Substitutions in a minibinder designed against a bacterial excisionase

Excisionase target sequence: MEDILYTVPEVSKLIKTNKTYVYELIKAGLLPVLKLGSYKIRKVSLEEFLSRYEGKDITNPRDIKDISKEEHHENNI

Starting binder sequence: SDRELAGMISNLVDYIEESYPDAARALAAAVEPGTRSALVSAIGTLSRSIIRKAFDFFRSMDKRDAELFEELYRES

Structure prediction before any mutation:
């Protein structure tokens, strides 16, 4: 059986960011957790989070923005 | 319990590690034995700015953890 829970360091590696940012996601209420001593994140919760915020810029978890703004897309940077 | 305290401090270690690596190391070393006295001692070495950041972190995450951290801080 694959892991069903992740630690915060594991999530940070999985989504290619740092641990501080993962705690900011938790703090903002975007990423649900279980508290089993330290925080644990269910695999399904992480997958749902990624699906929910696809197409969004959540660099600032407290100021969520859409990526697509115009008929031409943001890839032409 | 000591396990509860160690768990909550472990979250703080992860949260501050990038910005305050020396403080994170000191706290992580206290998490290893996980005793209240080790945690209190490590908290006593932290600067005021780190203590404030820790309180902000715990208050935003879990009221119980903020209360427990306050107890540890008062003992340091």
């Amino acid at each position: 059986m694959e892991d069903i829970l992740y630690t915060v360091p594991e999530v940070s590696k999985l989504i290619k960011t740092n641990k501080t940012y993962v705690y900011e996601l938790i703090k903002a209420g975007l990423l649900p957790v279980l508290k089993l001593g330290s925080y644990k994140i269910r695999k399904v919760s992480l997958e749902e989070f990624l699906s929910r915020y696809e197409g969004k810029d959540i660099t600032n978890p407290r100021d969520i923005k859409d990526i697509s703004k115009e008929e031409h897309h943001e890839n032409n940077i | 319990s000591d396990r509860e305290l160690a768990g909550m401090i472990s979250n703080l270690v992860d949260y501050i590690e990038e910005s305050y690596p020396d403080a994170a190391r000191a706290l992580a070393a206290a998490v290893e034995p996980g005793t209240r006295s080790a945690l209190v001692s490590a908290i006593g070495t932290l600067s005021r700015s780190i203590i404030r950041k820790a309180f902000d972190f715990f208050r935003s995450m879990d009221k119980r953890d903020a209360e427990l951290f306050e107890e540890l801080y008062r003992e340091s």

All structures and binding effects described here were computed, and only experiments could confirm them.

(1) Asn11Asp + Arg48Pro reduced predicted binding relative to the starting binder. The substitutions lay in helices 1 and 4, respectively. Neither design could be placed reliably on the target, so contacts offered no explanation. Proline often disrupts helices, but its effect was not isolated.

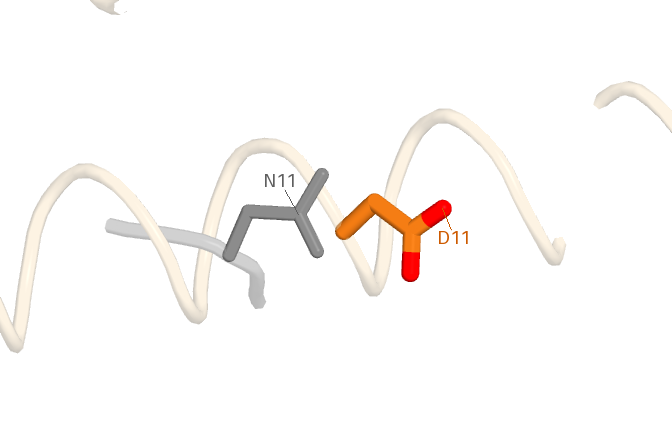
Binder Asn11Asp, with the old binder overlaid on the new pose and no target residue near enough to draw; close-ups show old side chains in gray, new ones in orange and target residues in blue. Here and below, any dashes link polar atoms that lie close in one sampled model; the discussion ignores those that don't recur across predictions.

(2) Asn11Asp alone also reduced predicted binding. This exchanged a neutral amide in helix 1 for a negative charge, but the binding mode was uncertain before and after, leaving the cause unclear.

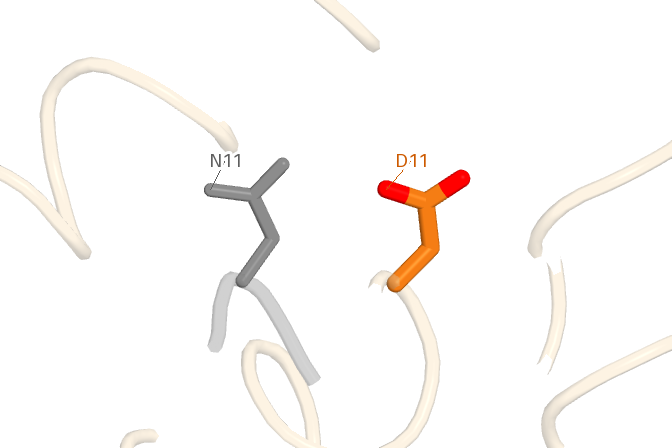
Binder Asn11Asp, with the old binder overlaid on the new pose and no target residue in range.

(3) With Asp14Lys + Tyr15Trp, predicted binding was reduced. The mutant reversed a charge and enlarged the adjacent aromatic side chain in helix 1. No dependable complex emerged, and neither substitution could be singled out.

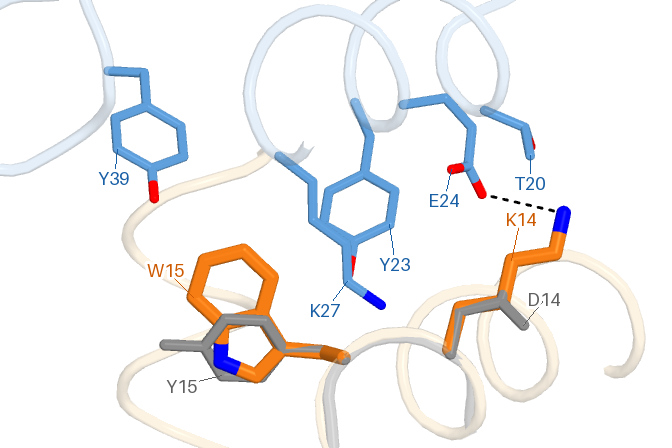
Binder Asp14Lys + Tyr15Trp near target Thr20, Tyr23, Glu24, Lys27 and Tyr39, with the old binder overlaid on the new pose.

(4) Glu18Lys + Asp62Ala lowered predicted binding. Both removed acidic side chains, from helix 1 and a loop respectively, but the binder's position remained too uncertain to link the loss to an interaction.

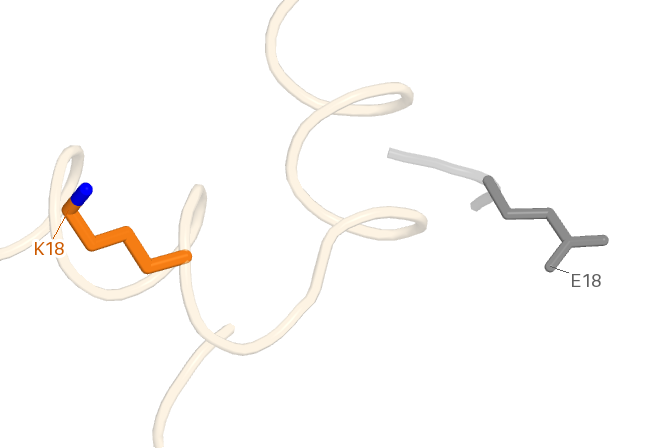
Binder Glu18Lys, with the old binder overlaid on the new pose and no target residue nearby.

(5) Predicted binding fell with Glu18Asp + Phe57Ser. The mutant shortened an acidic side chain in helix 1 and removed an aromatic ring from helix 4. It gave no reliable contacts to interpret, and the starting binder remained the current lead.

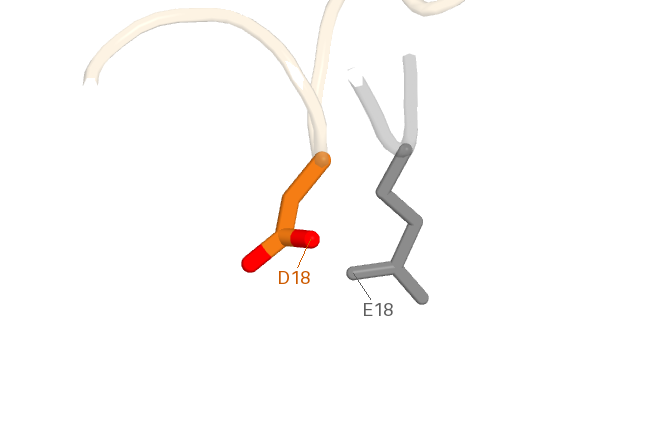
Binder Glu18Asp, with the old binder overlaid on the new pose and no target residue in range.

(6) Asp14Asn improved predicted binding, and this mutant became the current lead. The previously uncertain complex now had a defined arrangement, in which binder Asn14, in helix 1, rested against target Pro9, Lys19 and Tyr23 and hydrogen-bonded to that tyrosine. A neutral amide may tolerate partial burial there better than a carboxylate, which is costlier to strip of water.

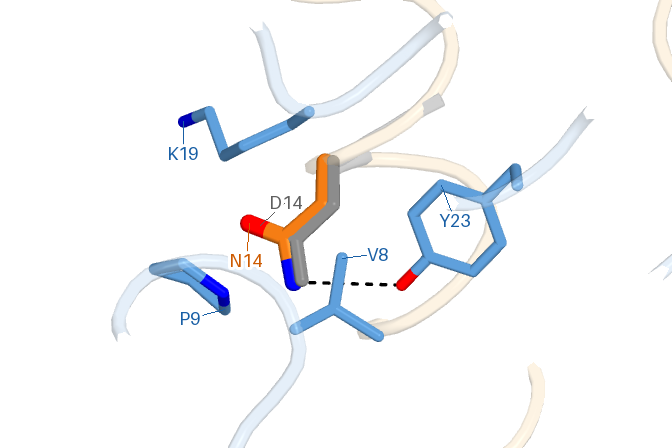
Binder Asp14Asn with target Val8, Pro9, Lys19 and Tyr23.

(7) Asn14Thr greatly reduced predicted binding. Asparagine had fitted against target Pro9, Lys19 and Tyr23, whereas the mutant had no well-defined placement. The shorter, branched threonine may have been unable to reproduce that fit and its hydrogen bond.

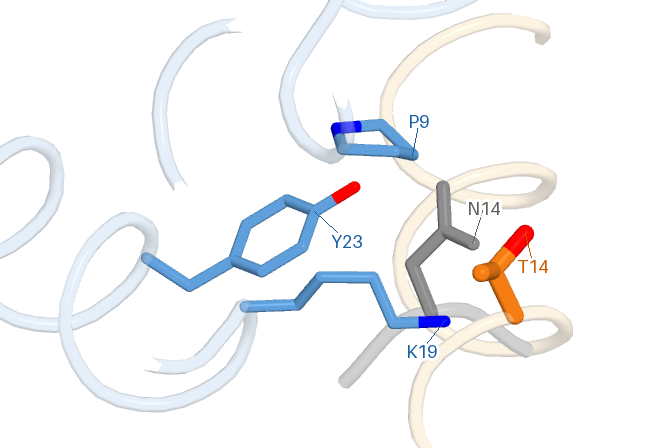
Binder Asn14Thr, overlaid on the earlier pose, with target Pro9, Lys19 and Tyr23.

(8) For Met8His + Glu18Asn, predicted binding was reduced. Both helix 1 positions had been peripheral, with binder Met8 grazing target Gly37 and binder Glu18 just reaching target Asn18 and Thr20. The mutant's orientation became uncertain, which such marginal contacts did not readily explain.

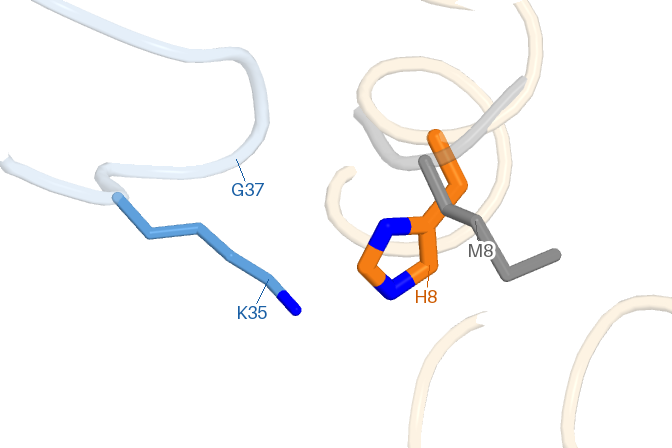
Binder Met8His with target Lys35 and Gly37.

(9) Gly7Thr + Asn14Trp caused a large reduction in predicted binding. In helix 1, binder Gly7 had lightly contacted target loop residues Gly37 and Ser38, while binder Asn14 had hydrogen-bonded to target Tyr23. The mutant could not be positioned reliably. Added bulk at either site may have crowded the interface.

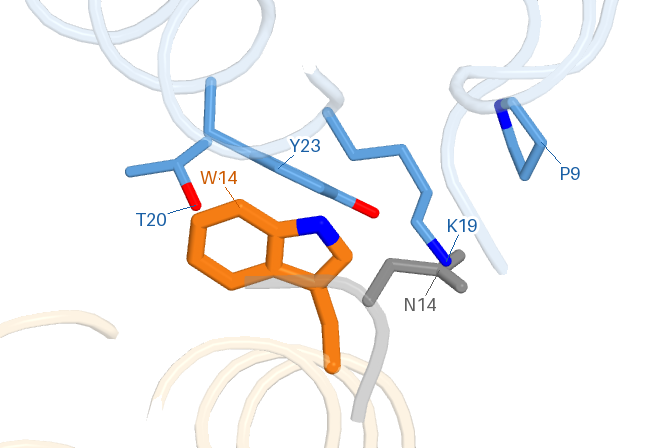
Binder Asn14Trp, overlaid on the earlier pose, with target Pro9, Lys19, Thr20 and Tyr23.

(10) Leu5Ala + Asn14Asp reduced predicted binding. Binder position 5, in helix 1, made no lasting target contact in either form. Binder Asp14 kept the packing against target Pro9, Lys19 and Tyr23, along with the hydrogen bond. The contacts therefore did not explain the decline, although it agreed with the preference for asparagine in mutant 6.

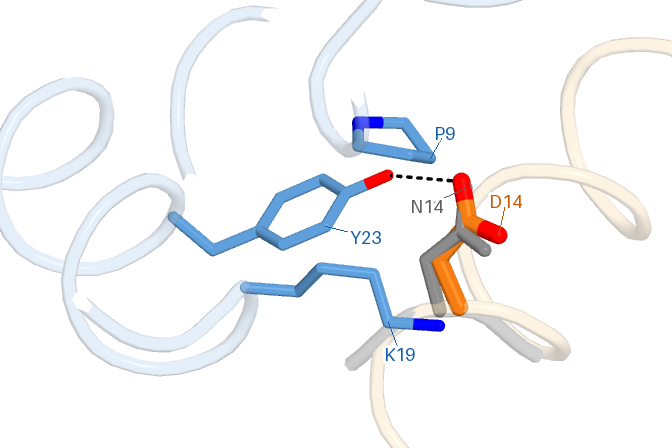
Binder Asn14Asp with target Pro9, Lys19 and Tyr23.

(11) With Asn11Asp + Val13Ala, predicted binding was greatly improved, and both helix 1 substitutions joined Asn14 in the current lead. Like the asparagine before it, binder Asp11 lay against target Tyr23, Ser38 and Tyr39, hydrogen-bonding to Tyr23 through both side chain and backbone, and to the backbone of Tyr39. Binder position 13 had no persistent target contact before or after.

These unchanged contacts did not reveal the source of the gain. Alanine may have stabilized the helix, or aspartate may have accepted stronger hydrogen bonds. Because Asn11Asp alone had been unfavorable in mutant 2, any benefit from it apparently depended on binder Ala13, Asn14 or both.

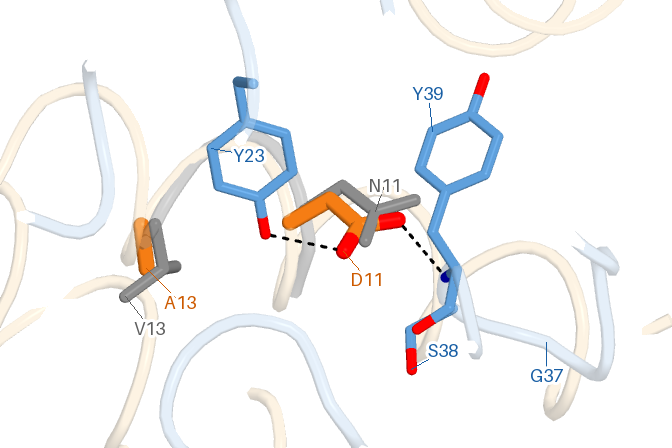
Binder Asn11Asp + Val13Ala with target Tyr23, Gly37, Ser38 and Tyr39.

(12) Ile50Val + Glu67Arg left predicted binding essentially unchanged. Neither position, in helices 4 and 5 respectively, engaged the target consistently before or after, which may explain why even a charge reversal was tolerated. The pair was not carried forward.

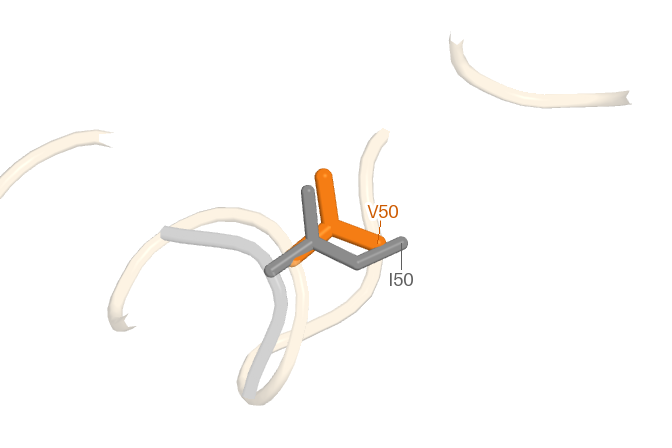
Binder Ile50Val, with no target residue close enough to draw.

(13) Predicted binding dropped sharply with Glu17Arg. Binder Glu17, in helix 1, had formed a salt bridge with target Lys19, and the mutant lacked a clear binding mode. Arginine probably replaced that attraction with repulsion between positive charges.

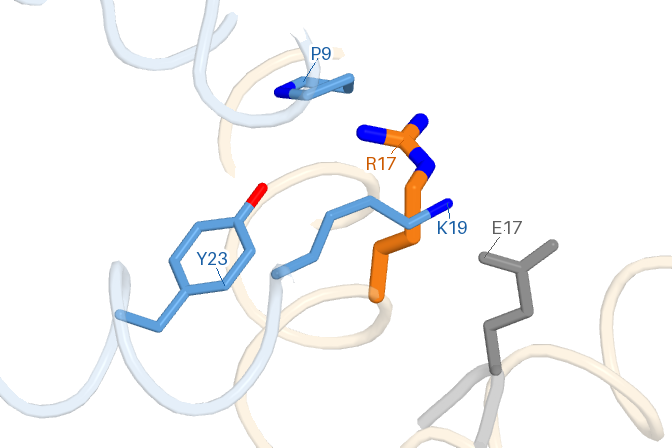
Binder Glu17Arg, overlaid on the earlier pose, with target Pro9, Lys19 and Tyr23.

(14) Asn14Gln reduced predicted binding. Glutamine preserved the contacts with target Pro9, Lys19 and Tyr23, including the hydrogen bond, but the backbone of binder Asp11 lost its hydrogen bond to target Tyr23. The extra methylene may have shifted helix 1, suggesting that length mattered as well as the amide group.

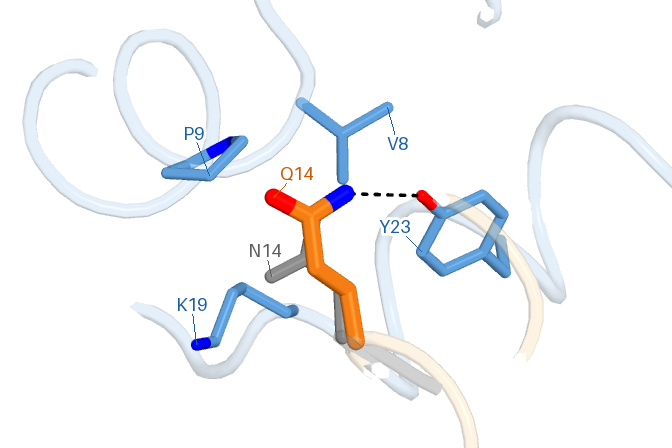
Binder Asn14Gln with target Val8, Pro9, Lys19 and Tyr23.

(15) Asp2Asn + Ile50Val greatly reduced predicted binding. Neither original residue, in helices 1 and 4, had maintained contact with the target, yet the complex became uncertain, so contacts left this result unexplained. Tolerance of Ile50Val in mutant 12 pointed tentatively to Asp2Asn, perhaps because an acidic residue can stabilize the start of a helix, but neither substitution was tested alone.

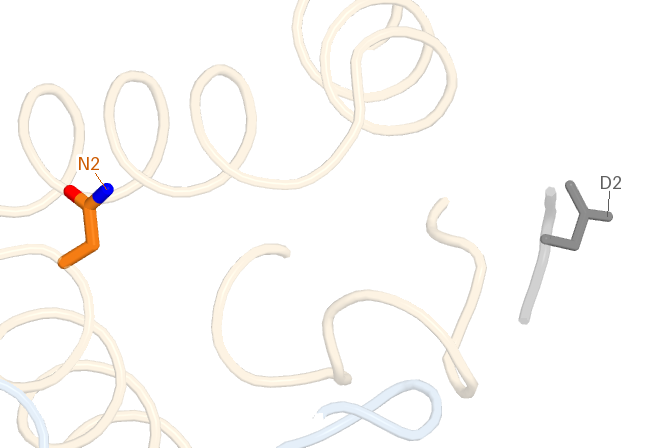
Binder Asp2Asn, overlaid on the earlier pose, with no target residue nearby.

(16) For Asp11Asn + Asn14Asp, predicted binding was strongly reduced. Binder position 11 lost its backbone hydrogen bond to target Tyr23 but kept its other interactions. Binder position 14 retained its contacts and gained a salt bridge with target Lys19, which evidently did not compensate. Since the swap preserved net charge, the placement of the acid and amide appeared to matter, although their separate contributions were unresolved.

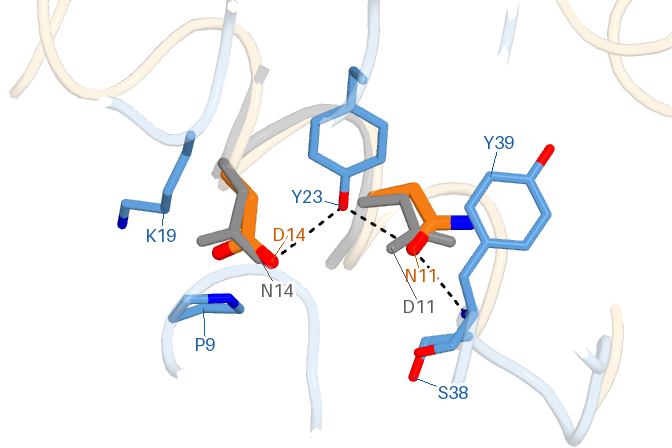
Binder Asp11Asn + Asn14Asp with target Pro9, Lys19, Tyr23, Ser38 and Tyr39.

(17) Asp65Lys produced a large reduction in predicted binding. Binder Asp65, in helix 5, had formed a salt bridge with Lys35 in a target loop. The new lysine lost this pairing and only brushed target Gly37 and Tyr39, consistent with a preference for negative charge at this binder position.

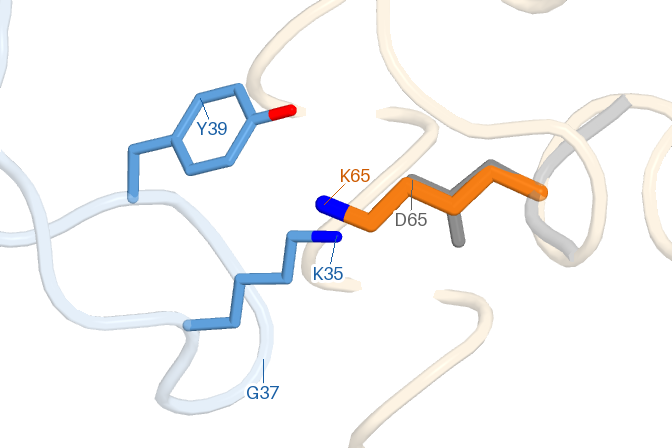
Binder Asp65Lys with target Lys35, Gly37 and Tyr39.

(18) With Ser60Tyr, predicted binding was greatly reduced. Binder Ser60, in helix 4, had sat against target Lys27, whereas the mutant had no dependable placement. The aromatic ring was probably too large for the space that serine had occupied.

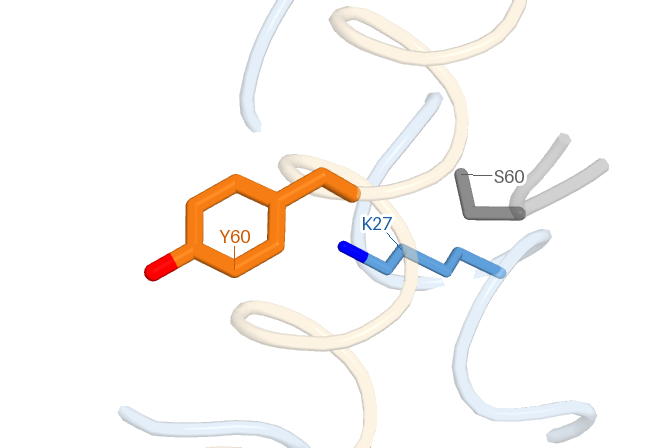
Binder Ser60Tyr, overlaid on the earlier pose, with target Lys27.

The best design overall was mutant 11, which carried Asn11Asp + Val13Ala + Asp14Asn relative to the starting binder. Its predicted binding was greatly improved over the start, and its interface was modelled with confidence.

Final binder sequence: SDRELAGMISDLANYIEESYPDAARALAAAVEPGTRSALVSAIGTLSRSIIRKAFDFFRSMDKRDAELFEELYRES

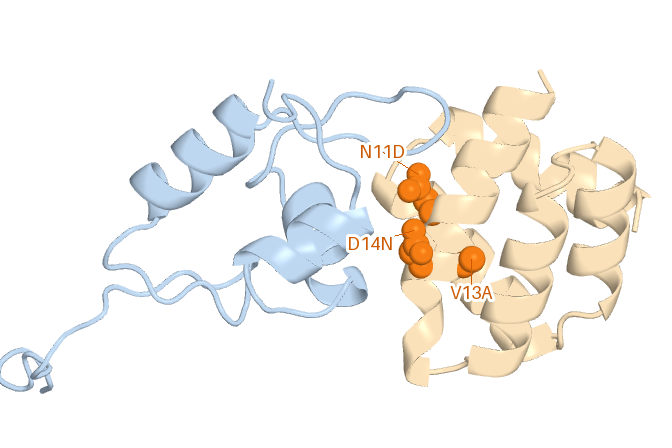
The final complex, with the target in pale blue, the binder in pale orange and side chains that differ from the start as orange spheres.

The predictions favored a binder whose helix 1 presented compact, hydrogen-bonding side chains to target Tyr23. At binder position 14, asparagine outperformed aspartate, threonine and glutamine. At position 11, facing target Tyr23, Ser38 and Tyr39, aspartate was favored in combination with binder Ala13 and Asn14. Acidic residues were preferred at binder positions 17 and 65, opposite target Lys19 and Lys35, as was a small side chain at position 60, beside target Lys27.

Other modelled contacts were not tested individually. Binder Tyr15 met target Thr20, Tyr23 and Glu24, and binder Phe57 lay against target Tyr23. Binder Met61 supplied nonpolar packing against target Ile26, Lys27 and Tyr39, while binder Asp62 paired with target Lys35. The predictions argued against positive charge at binder positions 17 and 65, a bulky ring at position 60, and a longer, branched or acidic replacement for Asn14.